Q: What chemical problem does this site pose for a binder?

A: The target is the ATP-binding component of an ABC superfamily cystine transporter, possibly just one domain of it. The site spans helices and loops where charged side chains lie among aliphatic and aromatic ones, so a binder has to cover nonpolar surface without stranding charges away from water or a partner. All structures and binding changes here are computed from modelled interfaces rather than measured.

Q: The binder is a nanobody. Both chains are numbered sequentially, with no antibody numbering scheme.

Target: MSTIEVKNLTKSFNGNTVLHGVDLTVEKGEVVAIIGPSGSGKTTLLRSINLLEEPDGGTIQVGDVTIHGDQPLGRQKAAIRKLRQEVGFVFQNFNLFPHRTVLENIIEGPVVVKGEKRDVVIARARELLAKVGLKGKEDAFPKRLSGGQQQRVAIARALAMQPEVILFDEPTSALDPELVGEVLSTIRALAEENRTMVIVTHEMSFARDVANRAIFMDEGRIVEQGAAKELFANPQHPRTKLFLEKFLGEKLADEPLSYI

Starting nanobody: QVQLVESGGGLVQAGGSLRLSCAASGRISDFYEVGWFRQAPGKERDIVAAISIAEDSTYYADSVKGRFTISRDNAKNTVYLQMNSLKPEDTAVYYCNADGWGLFGYLGFSSWGQGTQVTVSS

Predicted complex (target, then binder):
Amino acid sequence: MSTIEVKNLTKSFNGNTVLHGVDLTVEKGEVVAIIGPSGSGKTTLLRSINLLEEPDGGTIQVGDVTIHGDQPLGRQKAAIRKLRQEVGFVFQNFNLFPHRTVLENIIEGPVVVKGEKRDVVIARARELLAKVGLKGKEDAFPKRLSGGQQQRVAIARALAMQPEVILFDEPTSALDPELVGEVLSTIRALAEENRTMVIVTHEMSFARDVANRAIFMDEGRIVEQGAAKELFANPQHPRTKLFLEKFLGEKLADEPLSYI
Amino acid sequence: QVQLVESGGGLVQAGGSLRLSCAASGRISDFYEVGWFRQAPGKERDIVAAISIAEDSTYYADSVKGRFTISRDNAKNTVYLQMNSLKPEDTAVYYCNADGWGLFGYLGFSSWGQGTQVTVSS
């Protein structure tokens, strides 16, 4: 049973087409990594699923909710609100409310949007903070946290809504290198819980090891996809080979590899 | 889709006042919170004030408390920032931003307009 189904998704910015009729299906419990060069459209695709980017055409389905990209989103508000309650989103730059505490950031969605009892949600939030390694940080403000800590708060915030799928938009790209590992370890633990996840990342070793399936995007199109370990070990398309060669430090083109 | 447009900036002498407006193309009652932010050249964008539509409460950064007042007019779909006793340090581009509900695809302030320039001369 699919959790996400994107069909013929199109998007242009000022006449410049960024997504050229992209199709994507994500199965329940599947971890999908989307990789590709800057400007490939991978972030636009990810953000379109949660309607952070407004598509020009195609359809987006999450669970039993369908959004039609060729129709005004203002006429689809109820459907979008329903969809967004099932989609957790972890931003590259955290997007925490800077004037609210860690706890306040995490409980806002369940309390305000879903109307859940505050004491129930606070108990859940404390369990989630322990899960992401931030027990005891409930009363801190975001400015008192490292970037890695802020991102783990953002992950806890997404989880507090109990979503059907979590989308990660380059979750380590804004972090100092020494903080990357703690965030990747948190995401890995979530993947081991058989959660449905879509991850846009430049962390290629992580993508290879964590994802069930990898998708290579280039120039607004899905160029190649397959089981993550197979795609990384044996890419078929020349553009995929070139991209992964830069990452793996190996020549994957049709020319013979140079040995030591 | 709802767009937010800032206006009301300009040049003003120290000690003077300005009122900024943030006009929405839709209903501001559909937002959870609207915030005013500012960015001086070479600086990061900082929150100045926020108004919670859902809880009808306000927040002010320490640097502007007592001088700035955030308010709203639902009939005009507008949020205002009244800035009194302006200082040269208040010189910046001012932006308004909103989140419809924390889970309406954003858990925080995420879309930015062009802003409105405020210049306070000494």

What happens with S52→I in CDR2, plus L103→I and G108→L in CDR3?

A: Predicted affinity falls, so the starting design remains the parent sequence. Neither it nor the variant settles into a reliable modelled position on the target, which leaves no contacts to explain the difference.

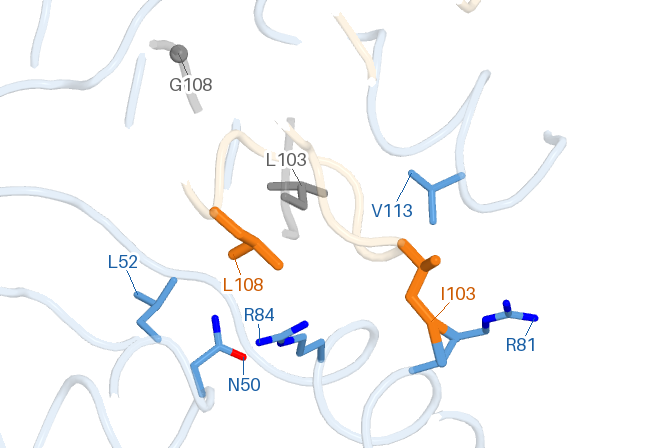
L103→I and G108→L near target L52, R81 and R84, with the old binder overlaid on the new pose, old side chains gray, new ones orange and target residues blue. Here and below, any dashes link polar atoms that lie close in one sampled model; the text counts only contacts that most of the models share.

Q: What about Y59→W in CDR2, with W101→F and L103→E in CDR3?

A: The combination is predicted to be advantageous and becomes the parent sequence. A defined interface appears: binder W59 rests against target H99, binder F101 against target V113, and binder E103 lies along target K77 and forms a salt bridge with it. Rings on a histidine and a valine, and an acid beside a lysine, are all sensible matches, but no single substitution can take the credit.

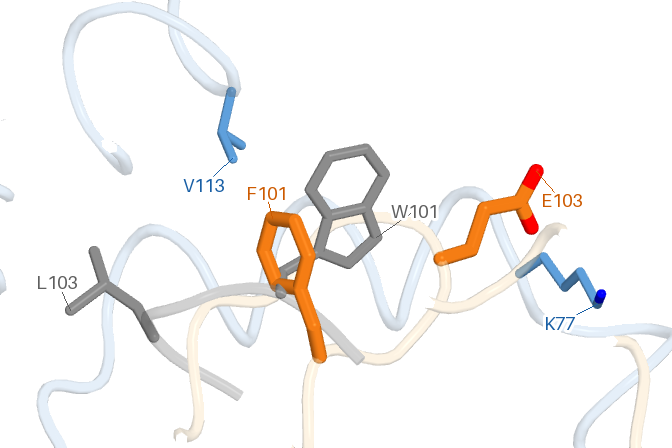
L103→E and W101→F with target K77 and V113, the old binder overlaid on the new pose.

Q: And F104→G with L107→I, both in CDR3?

A: Predicted affinity rises, and both are carried forward. The binder's F104 only grazes target K77, R81 and R84, so glycine gives up little, while isoleucine at 107 keeps the leucine's contacts with target L52 and R84. Elsewhere, the backbone of binder G102 gains a hydrogen bond to target R84, binder F101 reaches target E108, and binder E55 pairs with target R100. The E103 salt bridge is lost, as is the contact of binder F37 with target P98. Removing a poorly used ring may let the loop settle better, though the two substitutions cannot be separated.

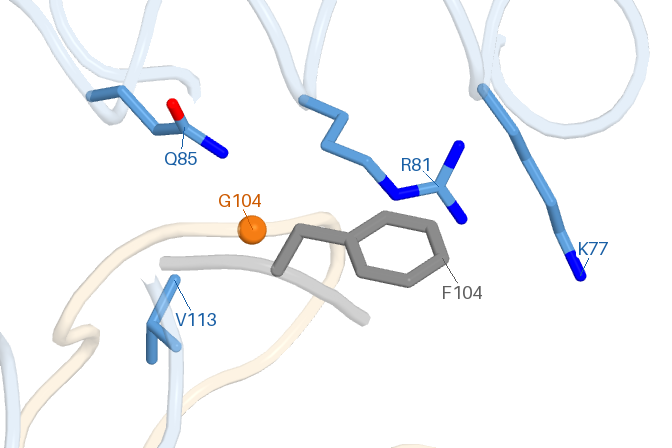
F104→G with target K77, R81, Q85 and V113.

Q: How does Y32→Q in CDR1 fare alongside F101→T in CDR3?

A: This variant is predicted to be damaging and is set aside. Binder Y32 lies against target F97, R100, E108 and V112, with hydrogen bonds to R100 and E108, whereas glutamine only brushes the area. Threonine at 101 gains a hydrogen bond to target R84 but gives up the phenylalanine's packing against target E108, G109 and V113. Other polar links also disappear, including that of binder E55 to target R100. Small polar groups probably cannot replace the surface these rings cover.

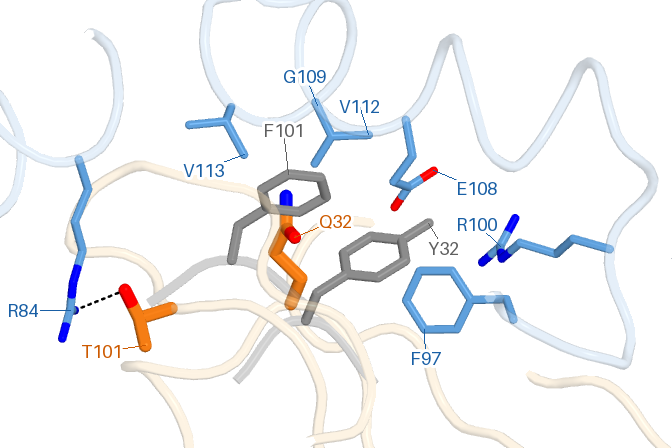
Y32→Q and F101→T with target R84, F97, R100, E108, V112 and V113.

Q: What does G104→Y in CDR3 do?

A: Predicted affinity falls, so the glycine stays. Tyrosine makes fuller contact than glycine, lying against target L73, G74, K77 and I80 and hydrogen bonding to the G74 backbone. However, the pose shifts. Despite some gains, including the return of the E103 salt bridge, binder G102 loses its bond to target R84, binder Y106 leaves target F91, and binder F101 leaves target G109. Together with the earlier phenylalanine, this suggests that a large ring here disturbs the wider fit.

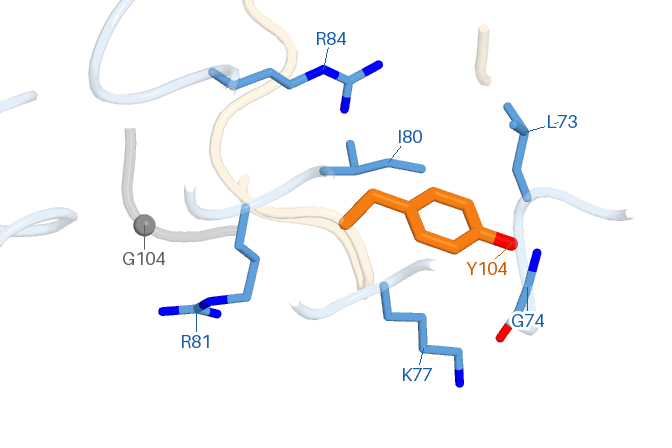
G104→Y with target L73, G74, K77 and I80, the old binder overlaid on the new pose.

Q: What about D99→M in CDR3?

A: Predicted affinity rises, and the variant becomes the parent sequence. The aspartate sits against target F97. Methionine keeps that contact and extends to target H99, while binder F37 returns to target P98. A flexible nonpolar side chain probably suits these rings better than a carboxylate, which is costly to strip of water. The gain comes despite losing the link from binder E55 to target R100 and that from binder G102 to target R84.

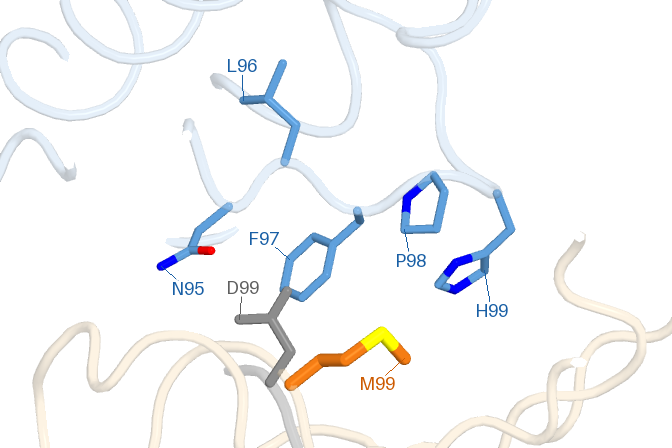
D99→M with target N95, L96, F97, P98 and H99.

Q: And A50→L in CDR2?

A: This is predicted to be severely damaging, and alanine is retained. Binder A50 sits against target H99, but with leucine the nanobody no longer has a dependable modelled placement. The likely reason is that a space suited to a methyl group cannot hold a much larger side chain.

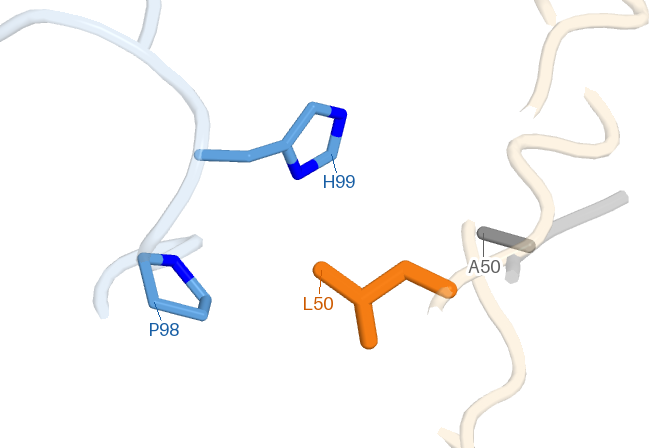
A50→L with target P98 and H99.

Q: How does G102→L in CDR3 fare?

A: It is predicted to be tolerated, with no clear gain, so the parent sequence stands. Glycine at 102 has no lasting contact in this parent. With leucine, the backbone hydrogen bond to target R84 returns and binder Y106 meets target F97. The leucine side chain finds no partner of its own, which may be why little changes.

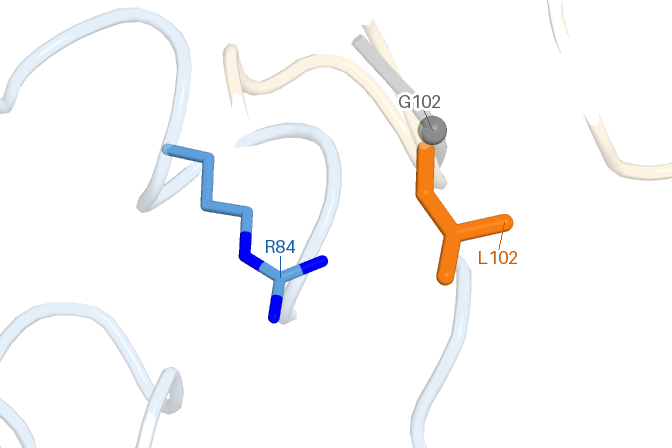
G102→L with target R84.

Q: What happens with S52→D and A54→R in CDR2?

A: Predicted affinity is about level, and neither is kept. Binder position 52 stays clear of the target as serine or aspartate, and position 54 merely skims target V112 as alanine or arginine. Neither new charge finds a partner. Small adjustments elsewhere, such as binder E55 moving away from the similarly charged target E108, bring no net benefit.

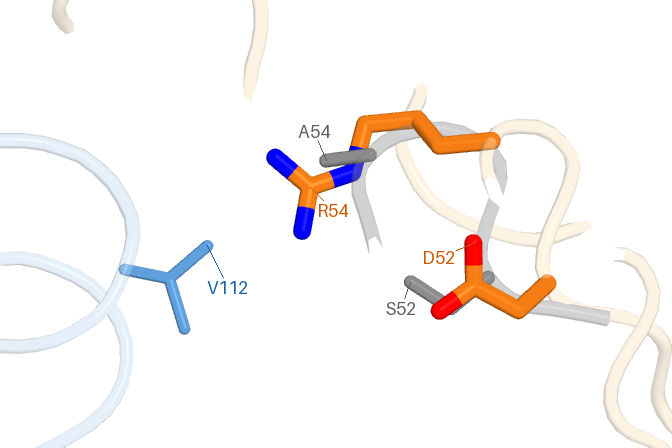
A54→R and S52→D with target V112.

Q: What about Y32→T in CDR1 with A50→T in CDR2?

A: Predicted affinity falls, and the parent sequence is unchanged. Threonine at 50 preserves the contact with target H99. Threonine at 32, however, loses the tyrosine's hydrogen bond to target E108 and its packing against E108 and V112, presumably because it is too short. That makes position 32 the likelier cause, although a cost at 50 cannot be excluded.

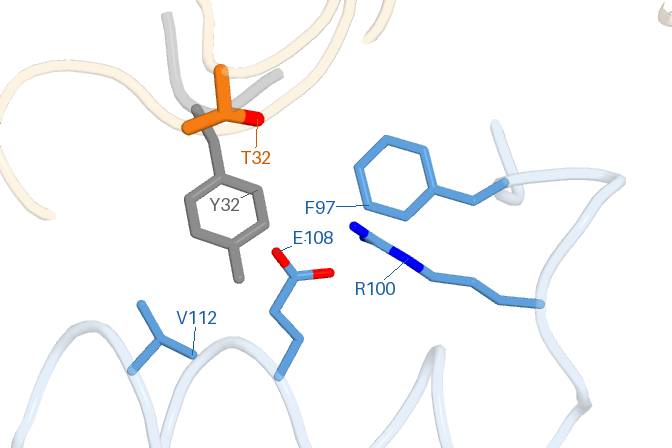
Y32→T with target F97, R100, E108 and V112.

Q: And E33→S in CDR1 with G108→P in CDR3?

A: Predicted affinity falls steeply, so both are dropped. Binder E33 hydrogen bonds to target H99 and forms a salt bridge with target R100, and serine does neither. Proline at 108 presses against target F91, which glycine only grazes, but neighbouring binder F109 loses target L96. The missing charge pair and a stiffer backbone could both contribute.

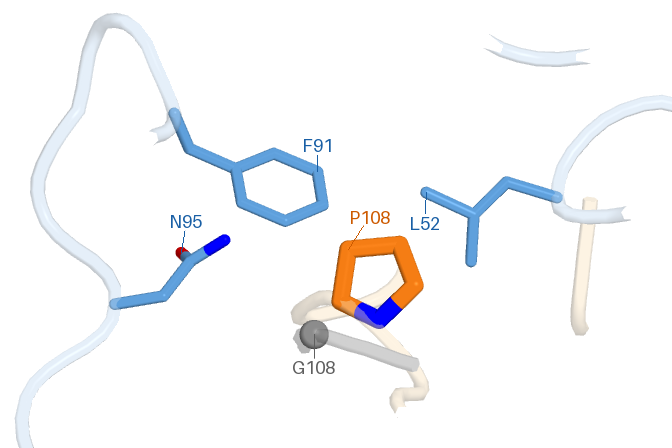
G108→P with target L52, F91 and N95.

Q: How does D30→E in CDR1 fare with G105→D in CDR3?

A: The pair is predicted to be advantageous and joins the parent sequence. The contacts do not explain why. Either acid at binder position 30 forms a salt bridge with target K77, and position 105 only brushes target R84 before and after. Binder E33 even moves close to the negative target E108. Glutamate's longer reach, or extra negative charge near these basic residues, might help, but that is conjecture.

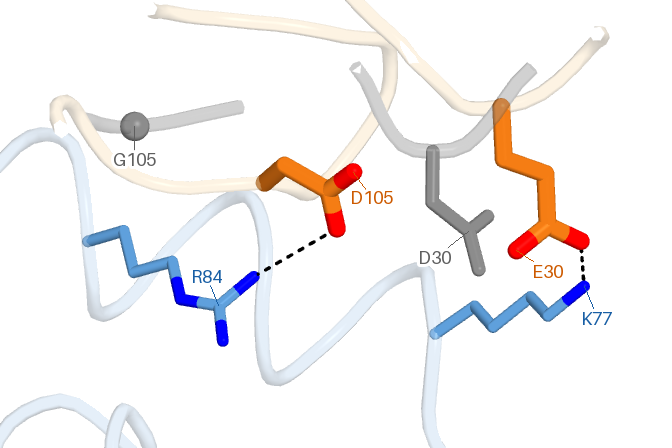
D30→E and G105→D with target K77 and R84.

Q: What does Y32→D in CDR1 do together with E55→V in CDR2?

A: The variant is predicted to be highly damaging and is discarded. Tyrosine covers target F97, E108 and V112 and hydrogen bonds to E108. Aspartate loses all of this and places a negative charge beside that glutamate. Valine at 55 removes a similar repulsion with target E108, but also gives up contact with target V112. Every replacement of binder Y32 accompanies a predicted loss, which points to its importance, though each comes with another substitution.

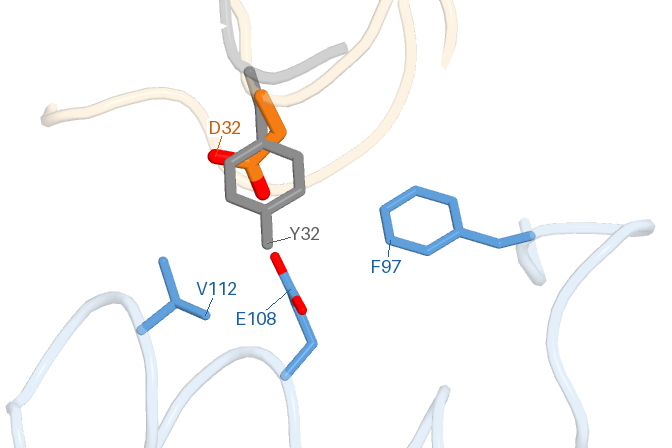
Y32→D with target F97, E108 and V112.

Q: What about S52→D in CDR2 on its own?

A: Predicted affinity falls, so serine stays. Neither side chain holds a contact with the target, so the effect is presumably indirect. Binder D46 gains a salt bridge to target K143, while binder E30 loses its bridge to target K77. The earlier neutral result involves both A54→R and a different parent, so it is unclear whether the arginine offsets a cost of the aspartate.

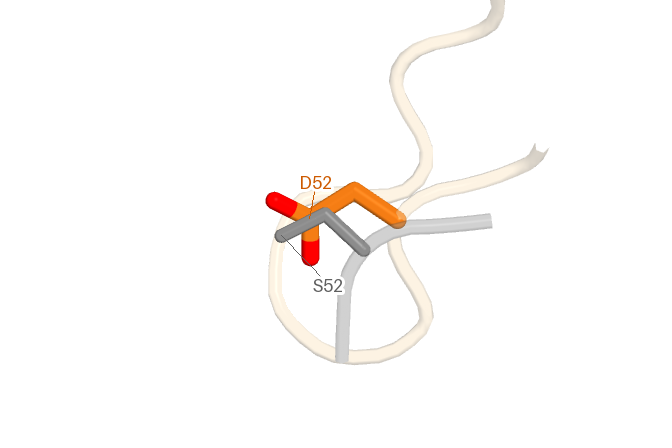
S52→D, with no target residue near enough to be drawn.

Q: And A50→L in CDR2, with D105→N and G108→N in CDR3?

A: Predicted affinity falls sharply, and the parent sequence is retained. No reliable pose remains, so the contact of binder A50 with target H99 is gone, along with the light touches of binder D105 on target R84 and binder G108 on target F91 and N95. A50→L alone has the same effect in an earlier parent, so little can be concluded about the asparagines.

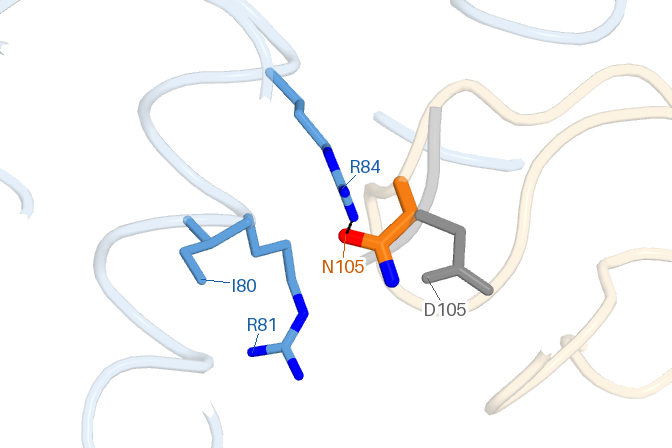
D105→N with target I80, R81 and R84.

Q: Which design comes out best overall?

A: The one carrying D30→E, Y59→W, D99→M, W101→F, L103→E, F104→G, G105→D and L107→I. Its predicted affinity is far above that of the starting nanobody, and its interface is modelled with confidence.

Final nanobody: QVQLVESGGGLVQAGGSLRLSCAASGRISEFYEVGWFRQAPGKERDIVAAISIAEDSTWYADSVKGRFTISRDNAKNTVYLQMNSLKPEDTAVYYCNAMGFGEGDYIGFSSWGQGTQVTVSS

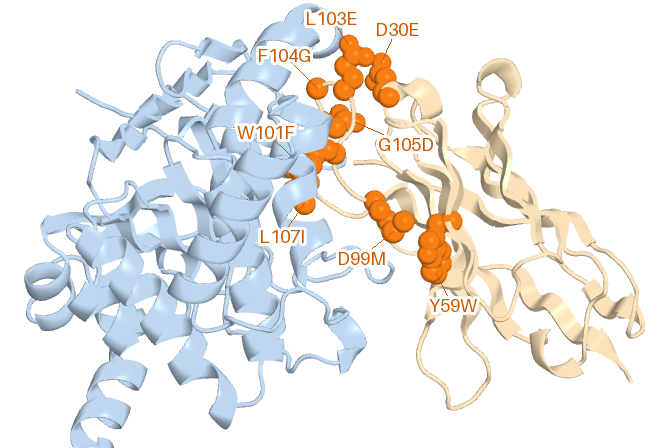
The whole final complex, with the target pale blue, the binder pale orange and side chains that differ from the start shown as orange spheres.

Q: What does this target want from a binder?

A: The predictions favor close, largely nonpolar cover of the target loop containing F97, P98 and H99. The binder supplies this with methionine at 99, tryptophan at 59, a small residue at 50, and framework F37 and I47. In CDR3, binder Y106 covers target L52, I107 meets target F91 and R157, and F109 meets target N95 and P98, though their separate contributions are not established.

They also favor tyrosine at binder position 32, whose ring lies on target F97 and V112 while it hydrogen bonds to target E108. Acids fit where they have a partner, as with binder E33 at target H99 and R100, and binder E30 at target K77.

The changes to avoid are leucine at binder position 50, a large ring at 104, a lone aspartate substitution at 52, and probably small polar or acidic replacements at 32 or loss of the acid at 33. Extra contacts at one position are not predicted to help if they unsettle the rest of the interface.